The target was an Arm DNA-binding domain-containing protein from Sphingomonadaceae.

Target sequence: MVLTDTAIRNAKPADKPYKVTDSQGLYLLVNPRGSKLWRIKYRIDGVERKLSLGAYPEITLAEARAARDVKRRSKGTPDRRRRGTPFSDNMMLVC

Starting nanobody, numbered sequentially along the chain: DVQLQASGGGSVQAGGSLRLSCVASQNISSLLDMGWYRQVPGSQRERVALIDDVGTNYAGSVEGRFTISRDNAKNSIYLQMNNLKPEDSAVYYCRALRFREYWGQGTQVTVSS

Structure prediction before any mutation:
């Protein structure tokens, strides 16, 4: 599943916060007041954490994806077992 | 781009303490995370400690002995290293993430028996 800038711009506020998911742990949180906040979900030492990255459009989709990719590829983070076994250590993005 | 300048390395006897500092060229509040890595020649860099808006994380081998901290006003992170052991000897690197990975110059830590 892949977001587009058009889909992001057209995401309407709802009564409660909701997520619009891109891929590999990156999602946009759409708040009732209209703010659109990037979040990166990842695991470290088996614990899931969620980082706030900043607001759309100050942080573009391309920039948000770059941050996700960098976080995913951080050296020195032990890799969790998964098929394809990349070198990512204990930091791994989750969806 | 983010420039990182690490300092505070040196030689100490086992059981001693050192404090590393890393200064960033821009507001660290805009960074995804920062941290310390170390490398012994012939090995991969390994994570020592990370700090972000969610919290801290330590490698198991240093937990309870090392403390990472952040001072946003000084655009700096620190690594307080206590009860140092010879196996802590390495080049220590400061790293920052935003939309890419940024590395500082290494600072040598040498712990003698």
């Amino acid at each position: 599943m892949v977001l587009t800038d058009t889909a992001i711009r057209n995401a309407k506020p709802a009564d409660k916060p909701y997520k619009v998911t891109d891929s590999q742990g990156l999602y946009l949180l759409v708040n009732p007041r209209g703010s659109k906040l990037w979040r990166i979900k990842y695991r470290i030492d088996g614990v899931e954490r969620k980082l706030s990255l900043g607001a759309y459009p100050e942080i573009t989709l391309a920039e948000a994806r770059a941050a996700r990719d960098v976080k995913r590829r951080s050296k020195g983070t032990p890799d969790r077992r998964r098929r394809g076994t990349p070198f990512s250590d204990n930091m791994m993005l989750v969806c | 781009d983010v420039q990182l300048q690490a300092s505070g390395g040196g030689s100490v006897q086992a059981g001693g303490s050192l404090r590393l500092s890393c200064v960033a060229s821009q507001n660290i509040s805009s960074l995804l995370d920062m941290g310390w890595y170390r490398q012994v020649p012939g090995s991969q860099r390994e994570r020592v400690a990370l700090i972000d808006d969610v919290g801290t994380n330590y490698a198991g081998s240093v937990e309870g002995r090392f403390t990472i901290s952040r001072d946003n006003a000084k655009n700096s992170i620190y690594l307080q290293m206590n009860n140092l052991k010879p196996e802590d000897s390495a080049v220590y690197y400061c790293r920052a993430l935003r939309f890419r990975e940024y590395w500082g110059q290494g600072t040598q830590v040498t712990v003698s028996s």

Every structure and outcome here was computed, so predictions rather than assays decided each comparison.

## Variant 1: N57L

We begin in the binder's CDR2, where Asn57 packed against the target's Ile44 and hydrogen-bonded to its Asp45. Compared with the incumbent, meaning the best design so far, N57L was predicted to disfavor binding. The variant could not be placed reliably. Leucine cannot form that hydrogen bond, though this may not be the whole explanation.

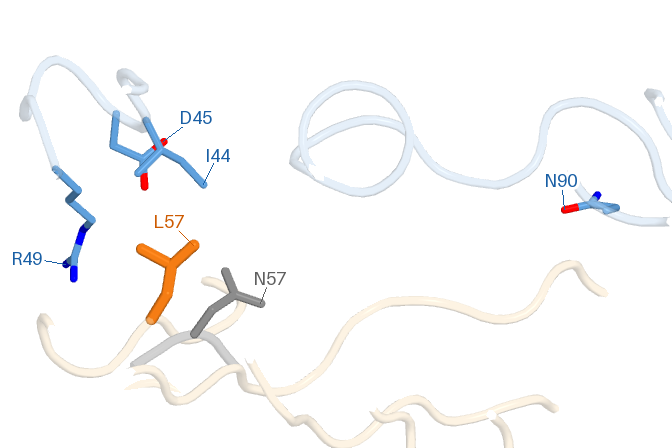
N57L near Ile44 and Asp45, with the old side chain gray, the new one orange and target residues blue. Each close-up shows one of several predicted models, with close polar atoms joined by dashes; a bond that most other predictions lack is treated as absent in the text.

## Variant 2: N57W

Next, the same asparagine beside the target's Ile44 and Asp45 became tryptophan. As far as predicted binding went, N57W was about neutral, and the incumbent stayed. The pose shifted, Trp57 found no lasting partner, and the binder's Arg47 lost its salt bridge to the target's Asp45. So the asparagine's hydrogen bond seemed dispensable, and the contacts did not explain why leucine fared worse.

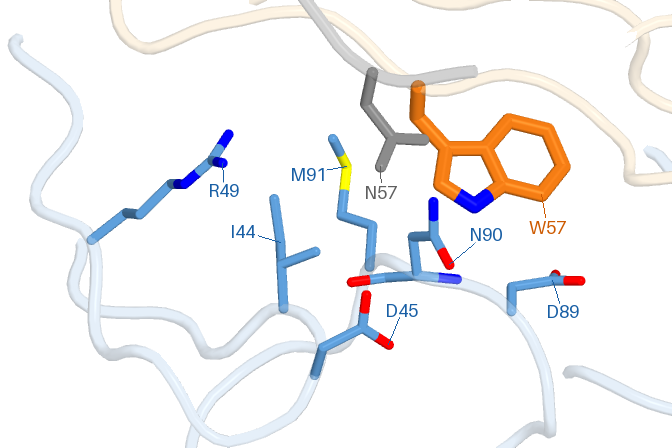
N57W with the target's Ile44, Asp45 and Arg49.

## Variant 3: N57D+F99R

This pair changed Asn57 again, along with Phe99 in CDR3, which rested on the target's Ile59, Glu63 and Ala67. With N57D+F99R made, the binder was expected to bind far worse. No dependable pose emerged. Aspartate might repel the target's Asp45, and arginine might suit a partly nonpolar patch poorly, but the effects could not be separated.

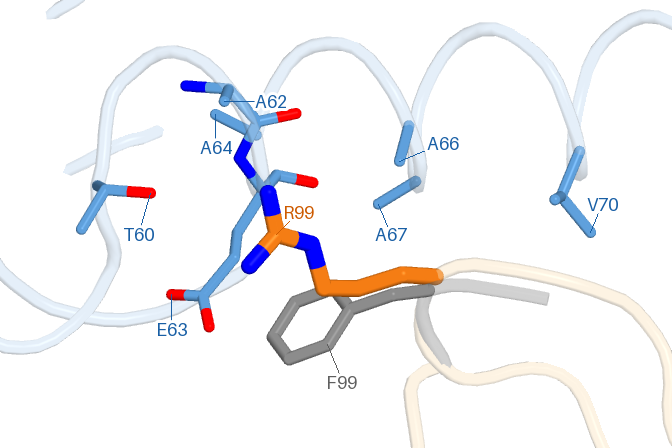
F99R laid onto the earlier pose, near the target's Glu63, Ala66, Ala67 and Val70.

## Variant 4: R98L+F99R

Here two CDR3 neighbors changed: Arg98, which only grazed the target's Ala67, and Phe99, which packed on it. The R98L+F99R variant's predicted affinity decreased sharply. Its placement was uncertain. Losing the ring was a plausible cause, since Phe99 made much more contact than Arg98.

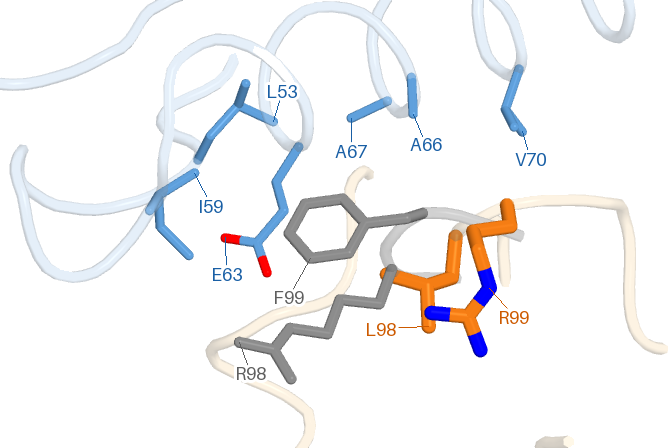
R98L+F99R with the target's Ile59, Glu63 and Ala67.

## Variant 5: V54D+F99R

F99R was now paired with a substitution at CDR2's Val54, which lay against the target's strand residues Arg49 and Leu51. V54D+F99R strongly disfavored binding in the prediction, and no clear arrangement was found. Every variant carrying F99R had fallen a long way, which cast suspicion on it, although it was never tested alone.

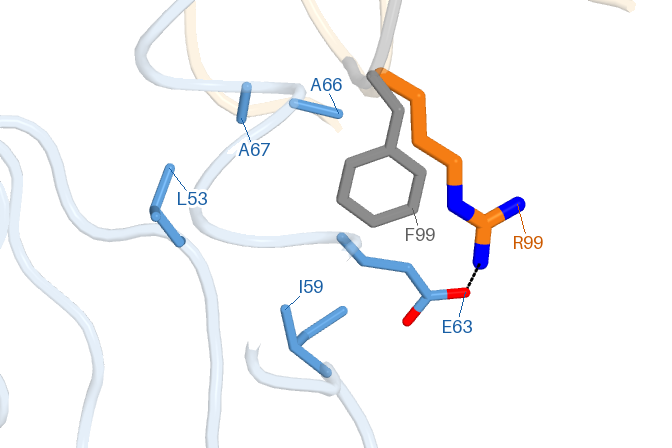
F99R beside the target's Leu53, Ile59, Glu63 and Ala67.

## Variant 6: R100H

Further along CDR3, Arg100 merely brushed the target's Val70. For modelled binding, R100H was roughly neutral, and it was not kept. Histidine made the same glancing contact, suggesting that the long, charged side chain contributed little.

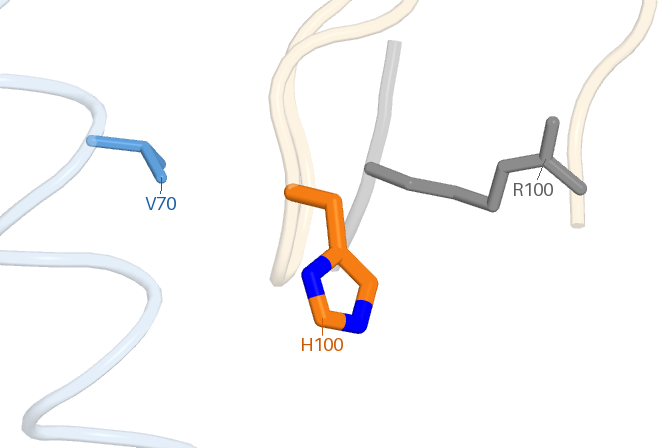
R100H next to the target's Val70.

## Variant 7: E101T

The binder's Glu101, also in CDR3, lightly touched the target's Val70 and Ser74. With E101T, the binder was predicted to bind worse. Its position on the target became doubtful. Threonine is shorter and uncharged, but such faint original contacts did not account for the loss.

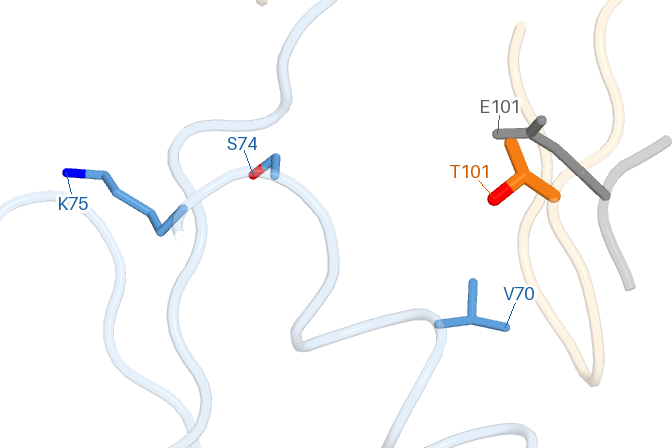
E101T with the target's Val70, Ser74 and Lys75.

## Variant 8: R95H+R100W

Two CDR3 arginines were replaced together: Arg95, which hydrogen-bonded to the target's Ser74, and Arg100, at the fringe of its Val70. Computed affinity dropped steeply for R95H+R100W, with no trustworthy pose. Histidine may have been too short to reach the serine, or tryptophan too bulky for the loop.

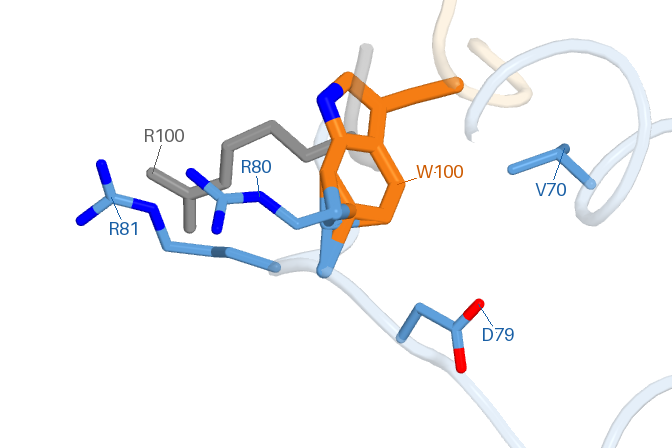
R100W near the target's Val70, Asp79, Arg80 and Arg81.

## Variant 9: L50V

Back in CDR2, Leu50 made only marginal contact with the target's Ile44. L50V was predicted to disfavor binding, and left the pose unresolved. The interface offered little explanation, though a shorter, beta-branched side chain might have disturbed the binder's own packing.

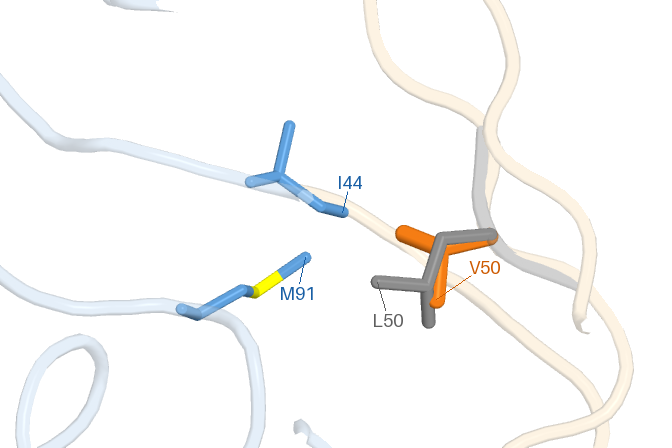
L50V laid onto the earlier pose, with the target's Ile44 and Met91.

## Variant 10: R95L

This time Arg95, the binder's hydrogen-bond partner for the target's Ser74, was changed alone. In terms of predicted binding, R95L was detrimental. The complex could not be modelled with confidence. Leucine may have been a poor match for the serine hydroxyl, at least in this background.

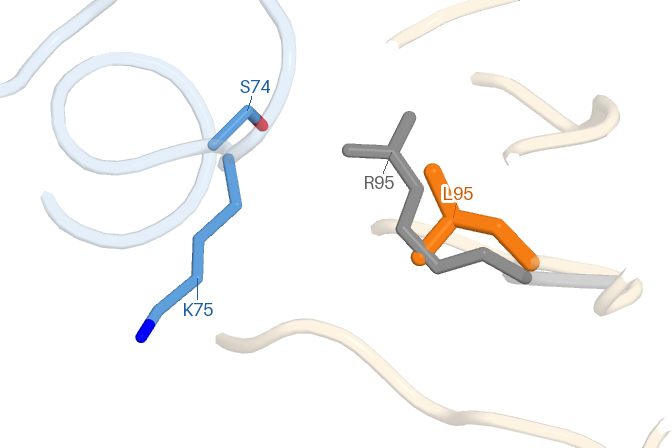
R95L laid onto the earlier pose, beside the target's Ser74 and Lys75.

## Variant 11: F99Y

F99Y added just a hydroxyl to the binder's ring that lay on the target's Ile59, Glu63 and Ala67. With it, the binder was expected to bind worse, and no firm pose appeared. Being aromatic was apparently not enough: the site may have lacked room for the hydroxyl or favored a less polar group.

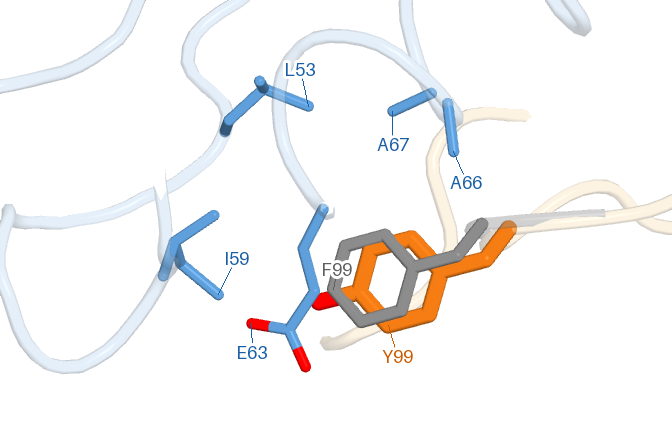
F99Y among the target's Ile59, Glu63, Ala66 and Ala67.

## Variant 12: R100P

The binder's Arg100, which skimmed the target's Val70, now became proline. The R100P variant's predicted affinity fell greatly, and its placement was unreliable. Since histidine had been tolerated, the likely trouble was the backbone. Proline restricts its angles and removes an amide hydrogen, which could have reshaped CDR3.

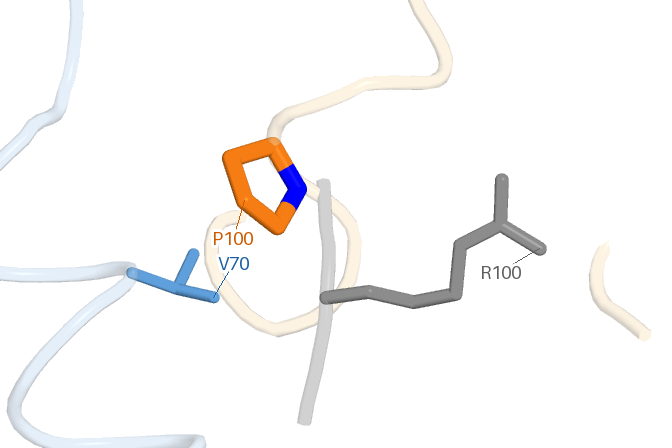
R100P laid onto the earlier pose, near the target's Val70.

## Variant 13: D33E+V54E

Asp33 in CDR1 formed a salt bridge with the target's Lys71, while Val54 in CDR2 packed on its Arg49 and Leu51. D33E+V54E favored binding in the prediction and became the incumbent.

Glu33 kept the salt bridge, and Glu54 hydrogen-bonded to the target's Ser52. As the pose shifted, the binder's Arg47 gained packing on the target's Ile44, while its Asp52 and Asn57 lost their hydrogen bonds to the target's Tyr42 and Asp45. Glutamate's reach may have suited these polar partners, but neither substitution could be credited alone.

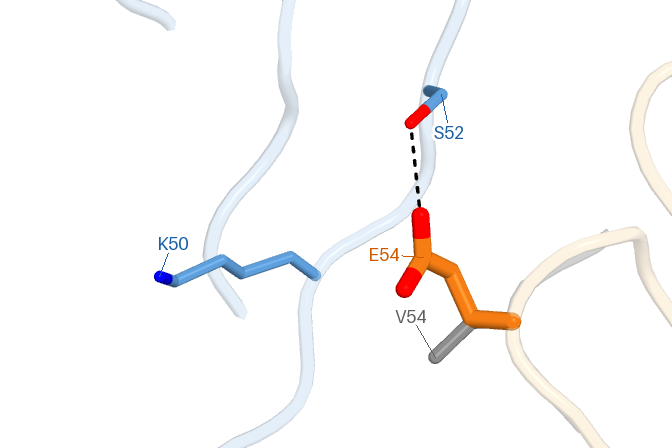
V54E with the target's Lys50 and Ser52, the old binder laid onto the new pose.

## Variant 14: D52N

In that incumbent, CDR2's Asp52 packed on the target's Leu51. For predicted binding, D52N was beneficial, and it was carried forward.

Asn52 retained the packing and restored the hydrogen bond to the target's Tyr42. The pose moved again: the binder's Asp53 took over from Glu54 in bonding to the target's Ser52, and Asn57 regained its bond to the target's Asp45. A neutral amide probably sat more comfortably against leucine than a charge did, and may have eased repulsion within an acidic CDR2.

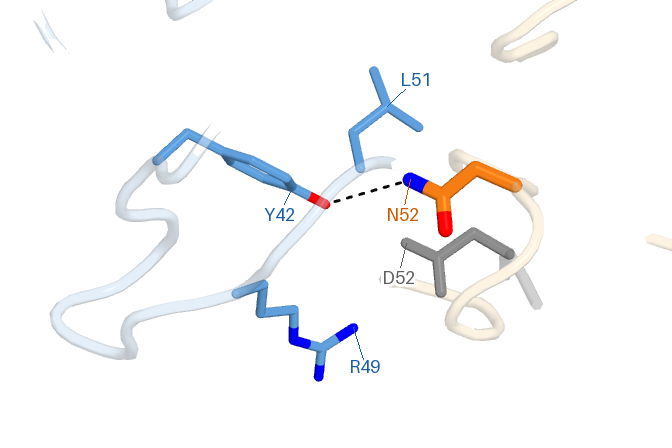
D52N with the target's Tyr42, Arg49 and Leu51.

## Variant 15: L97P

Leu97 in CDR3 packed against Val70 and Lys71 on the target's helix. With L97P made, the binder was predicted to bind far worse. Proline held only Val70, and in the altered pose the binder's Asp53 lost its hydrogen bond to the target's Ser52. The short ring likely covered less of the helix while also constraining the loop.

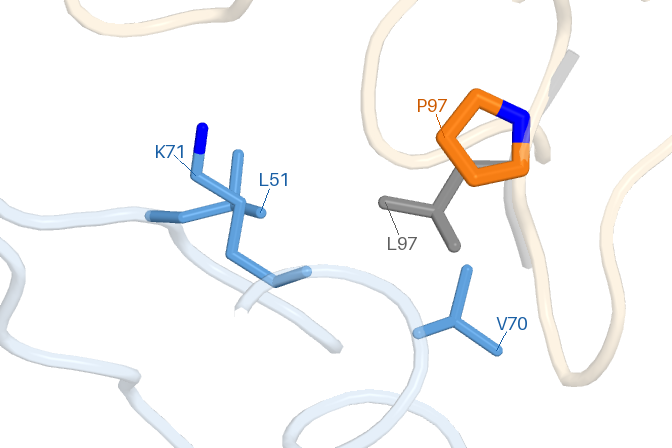
L97P with the target's Leu51, Val70 and Lys71.

## Variant 16: L32E+L97E

Two binder leucines became glutamates: Leu32 in CDR1, then resting on the target's Leu51 and Leu53, and Leu97, on its Val70 and Lys71. Modelled affinity decreased drastically for L32E+L97E. No convincing pose remained. Burying charges against nonpolar surfaces was probably costly, even with a lysine nearby, though each substitution's share was unknown.

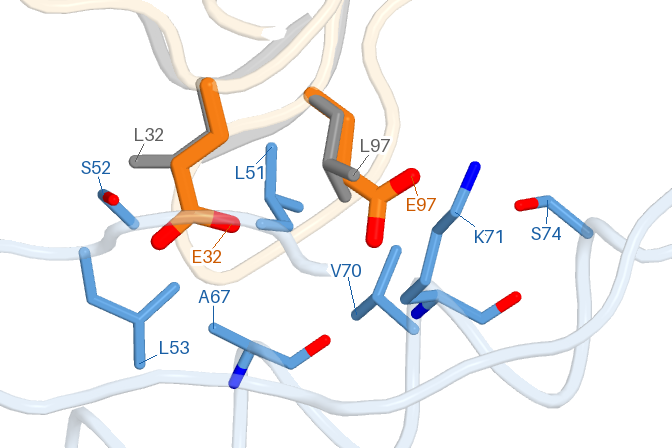
L32E+L97E laid onto the earlier pose, with the target's Leu51, Leu53, Val70 and Lys71.

## Variant 17: D53L+R95T

The binder's Asp53 hydrogen-bonded to the target's Ser52, whereas Arg95 by now only grazed the target's Val70 and Ser74. D53L+R95T had an essentially neutral influence on predicted binding, so the incumbent stood.

Neither new residue made a consistent contact. The pose shifted, and the binder's Asn52 and Asn57 lost their hydrogen bonds, but Glu54 picked up the target's Ser52 again. That exchange may have compensated, and Arg95 perhaps had less to lose than in the starting design.

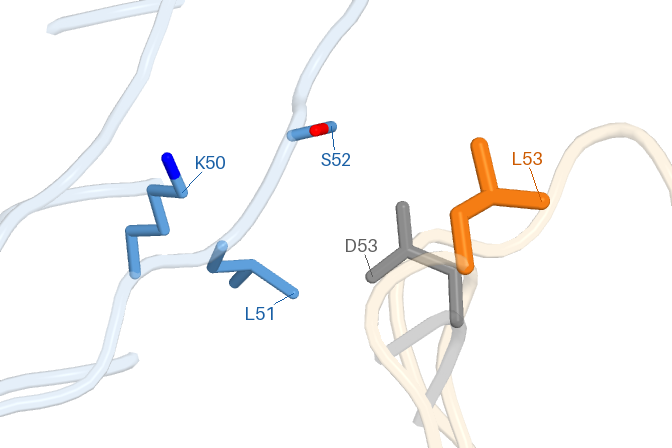
D53L beside the target's Lys50, Leu51 and Ser52.

## Variant 18: L32F

Now Leu32 changed alone, at its contact with the target's Leu51 and Leu53. As far as computed binding went, L32F was beneficial, and it joined the incumbent.

Phe32 kept both leucines and extended to the target's Ile59 and Ala67, spanning strand, loop and helix. The accompanying shift cost the binder's Asn52, Asp53 and Asn57 their hydrogen bonds to the target's Tyr42, Ser52 and Asp45. Filling this hydrophobic patch more fully apparently outweighed those losses.

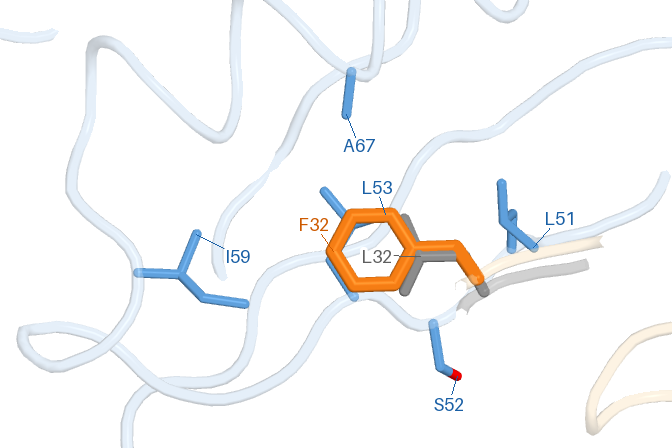
L32F among the target's Leu51, Leu53, Ile59 and Ala67.

## Variant 19: F99K

The binder's Phe99 at this point packed on the target's Ile59 and Glu63. With F99K, the binder was expected to bind worse, and the substitution was dropped. In a shifted pose, Lys99 packed on Glu63 and formed a salt bridge with it, but lost Ile59. An exposed charge pair probably could not repay the missing nonpolar contact, consistent with the earlier arginine and tyrosine variants.

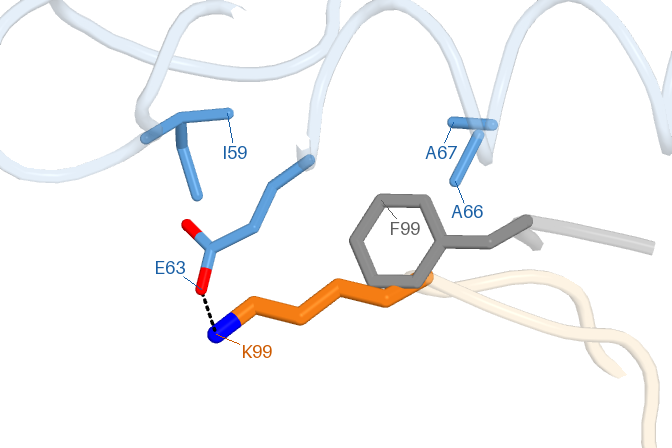
F99K with the target's Ile59, Glu63, Ala66 and Ala67.

## What this target wants

The best design overall carried L32F+D33E+D52N+V54E. It had a confidently modelled interface and was predicted to bind far better than the starting nanobody.

Final sequence: DVQLQASGGGSVQAGGSLRLSCVASQNISSLFEMGWYRQVPGSQRERVALINDEGTNYAGSVEGRFTISRDNAKNSIYLQMNNLKPEDSAVYYCRALRFREYWGQGTQVTVSS

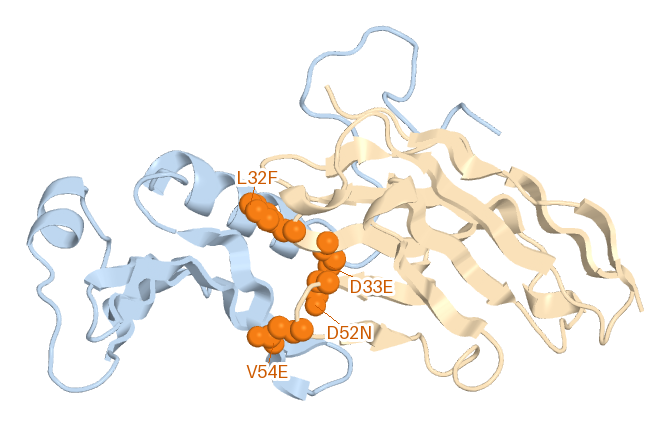
The final complex, with the target pale blue, the binder pale orange and the side chains that differ from the start as orange spheres.

The predictions favored a hydrophobic center. That meant phenylalanine at binder position 32 against the target's Leu51, Leu53, Ile59 and Ala67, phenylalanine at 99 against its Ile59 and Glu63, and leucine at 97 against its Val70 and Lys71.

Around that center, they favored an acidic residue at binder position 33 for the target's Lys71 and neutral asparagine at 52 beside its Leu51. Glutamate at 54 ended up against the target's Lys50, although it was only tested together with Glu33. The binder's Arg95 hydrogen-bonded to the target's Ser74, and Asn57 packed on its Ile44. The framework took part too: Arg47 paired with the target's Asp45, Tyr37 bonded to the backbone of its Ser74, and Arg45 and Gln105 rested on its Pro78 and Val94, respectively.

The predictions argued against charges in the hydrophobic center, even an added hydroxyl at binder position 99, and proline at 97 or 100. They also disfavored leucine at 57 or 95, valine at 50 and threonine at 101 in the starting background, so lightly contacting positions were not automatically free to change. CDR2's hydrogen bonds came and went as the pose moved, and the predictions favored fuller nonpolar packing over preserving them.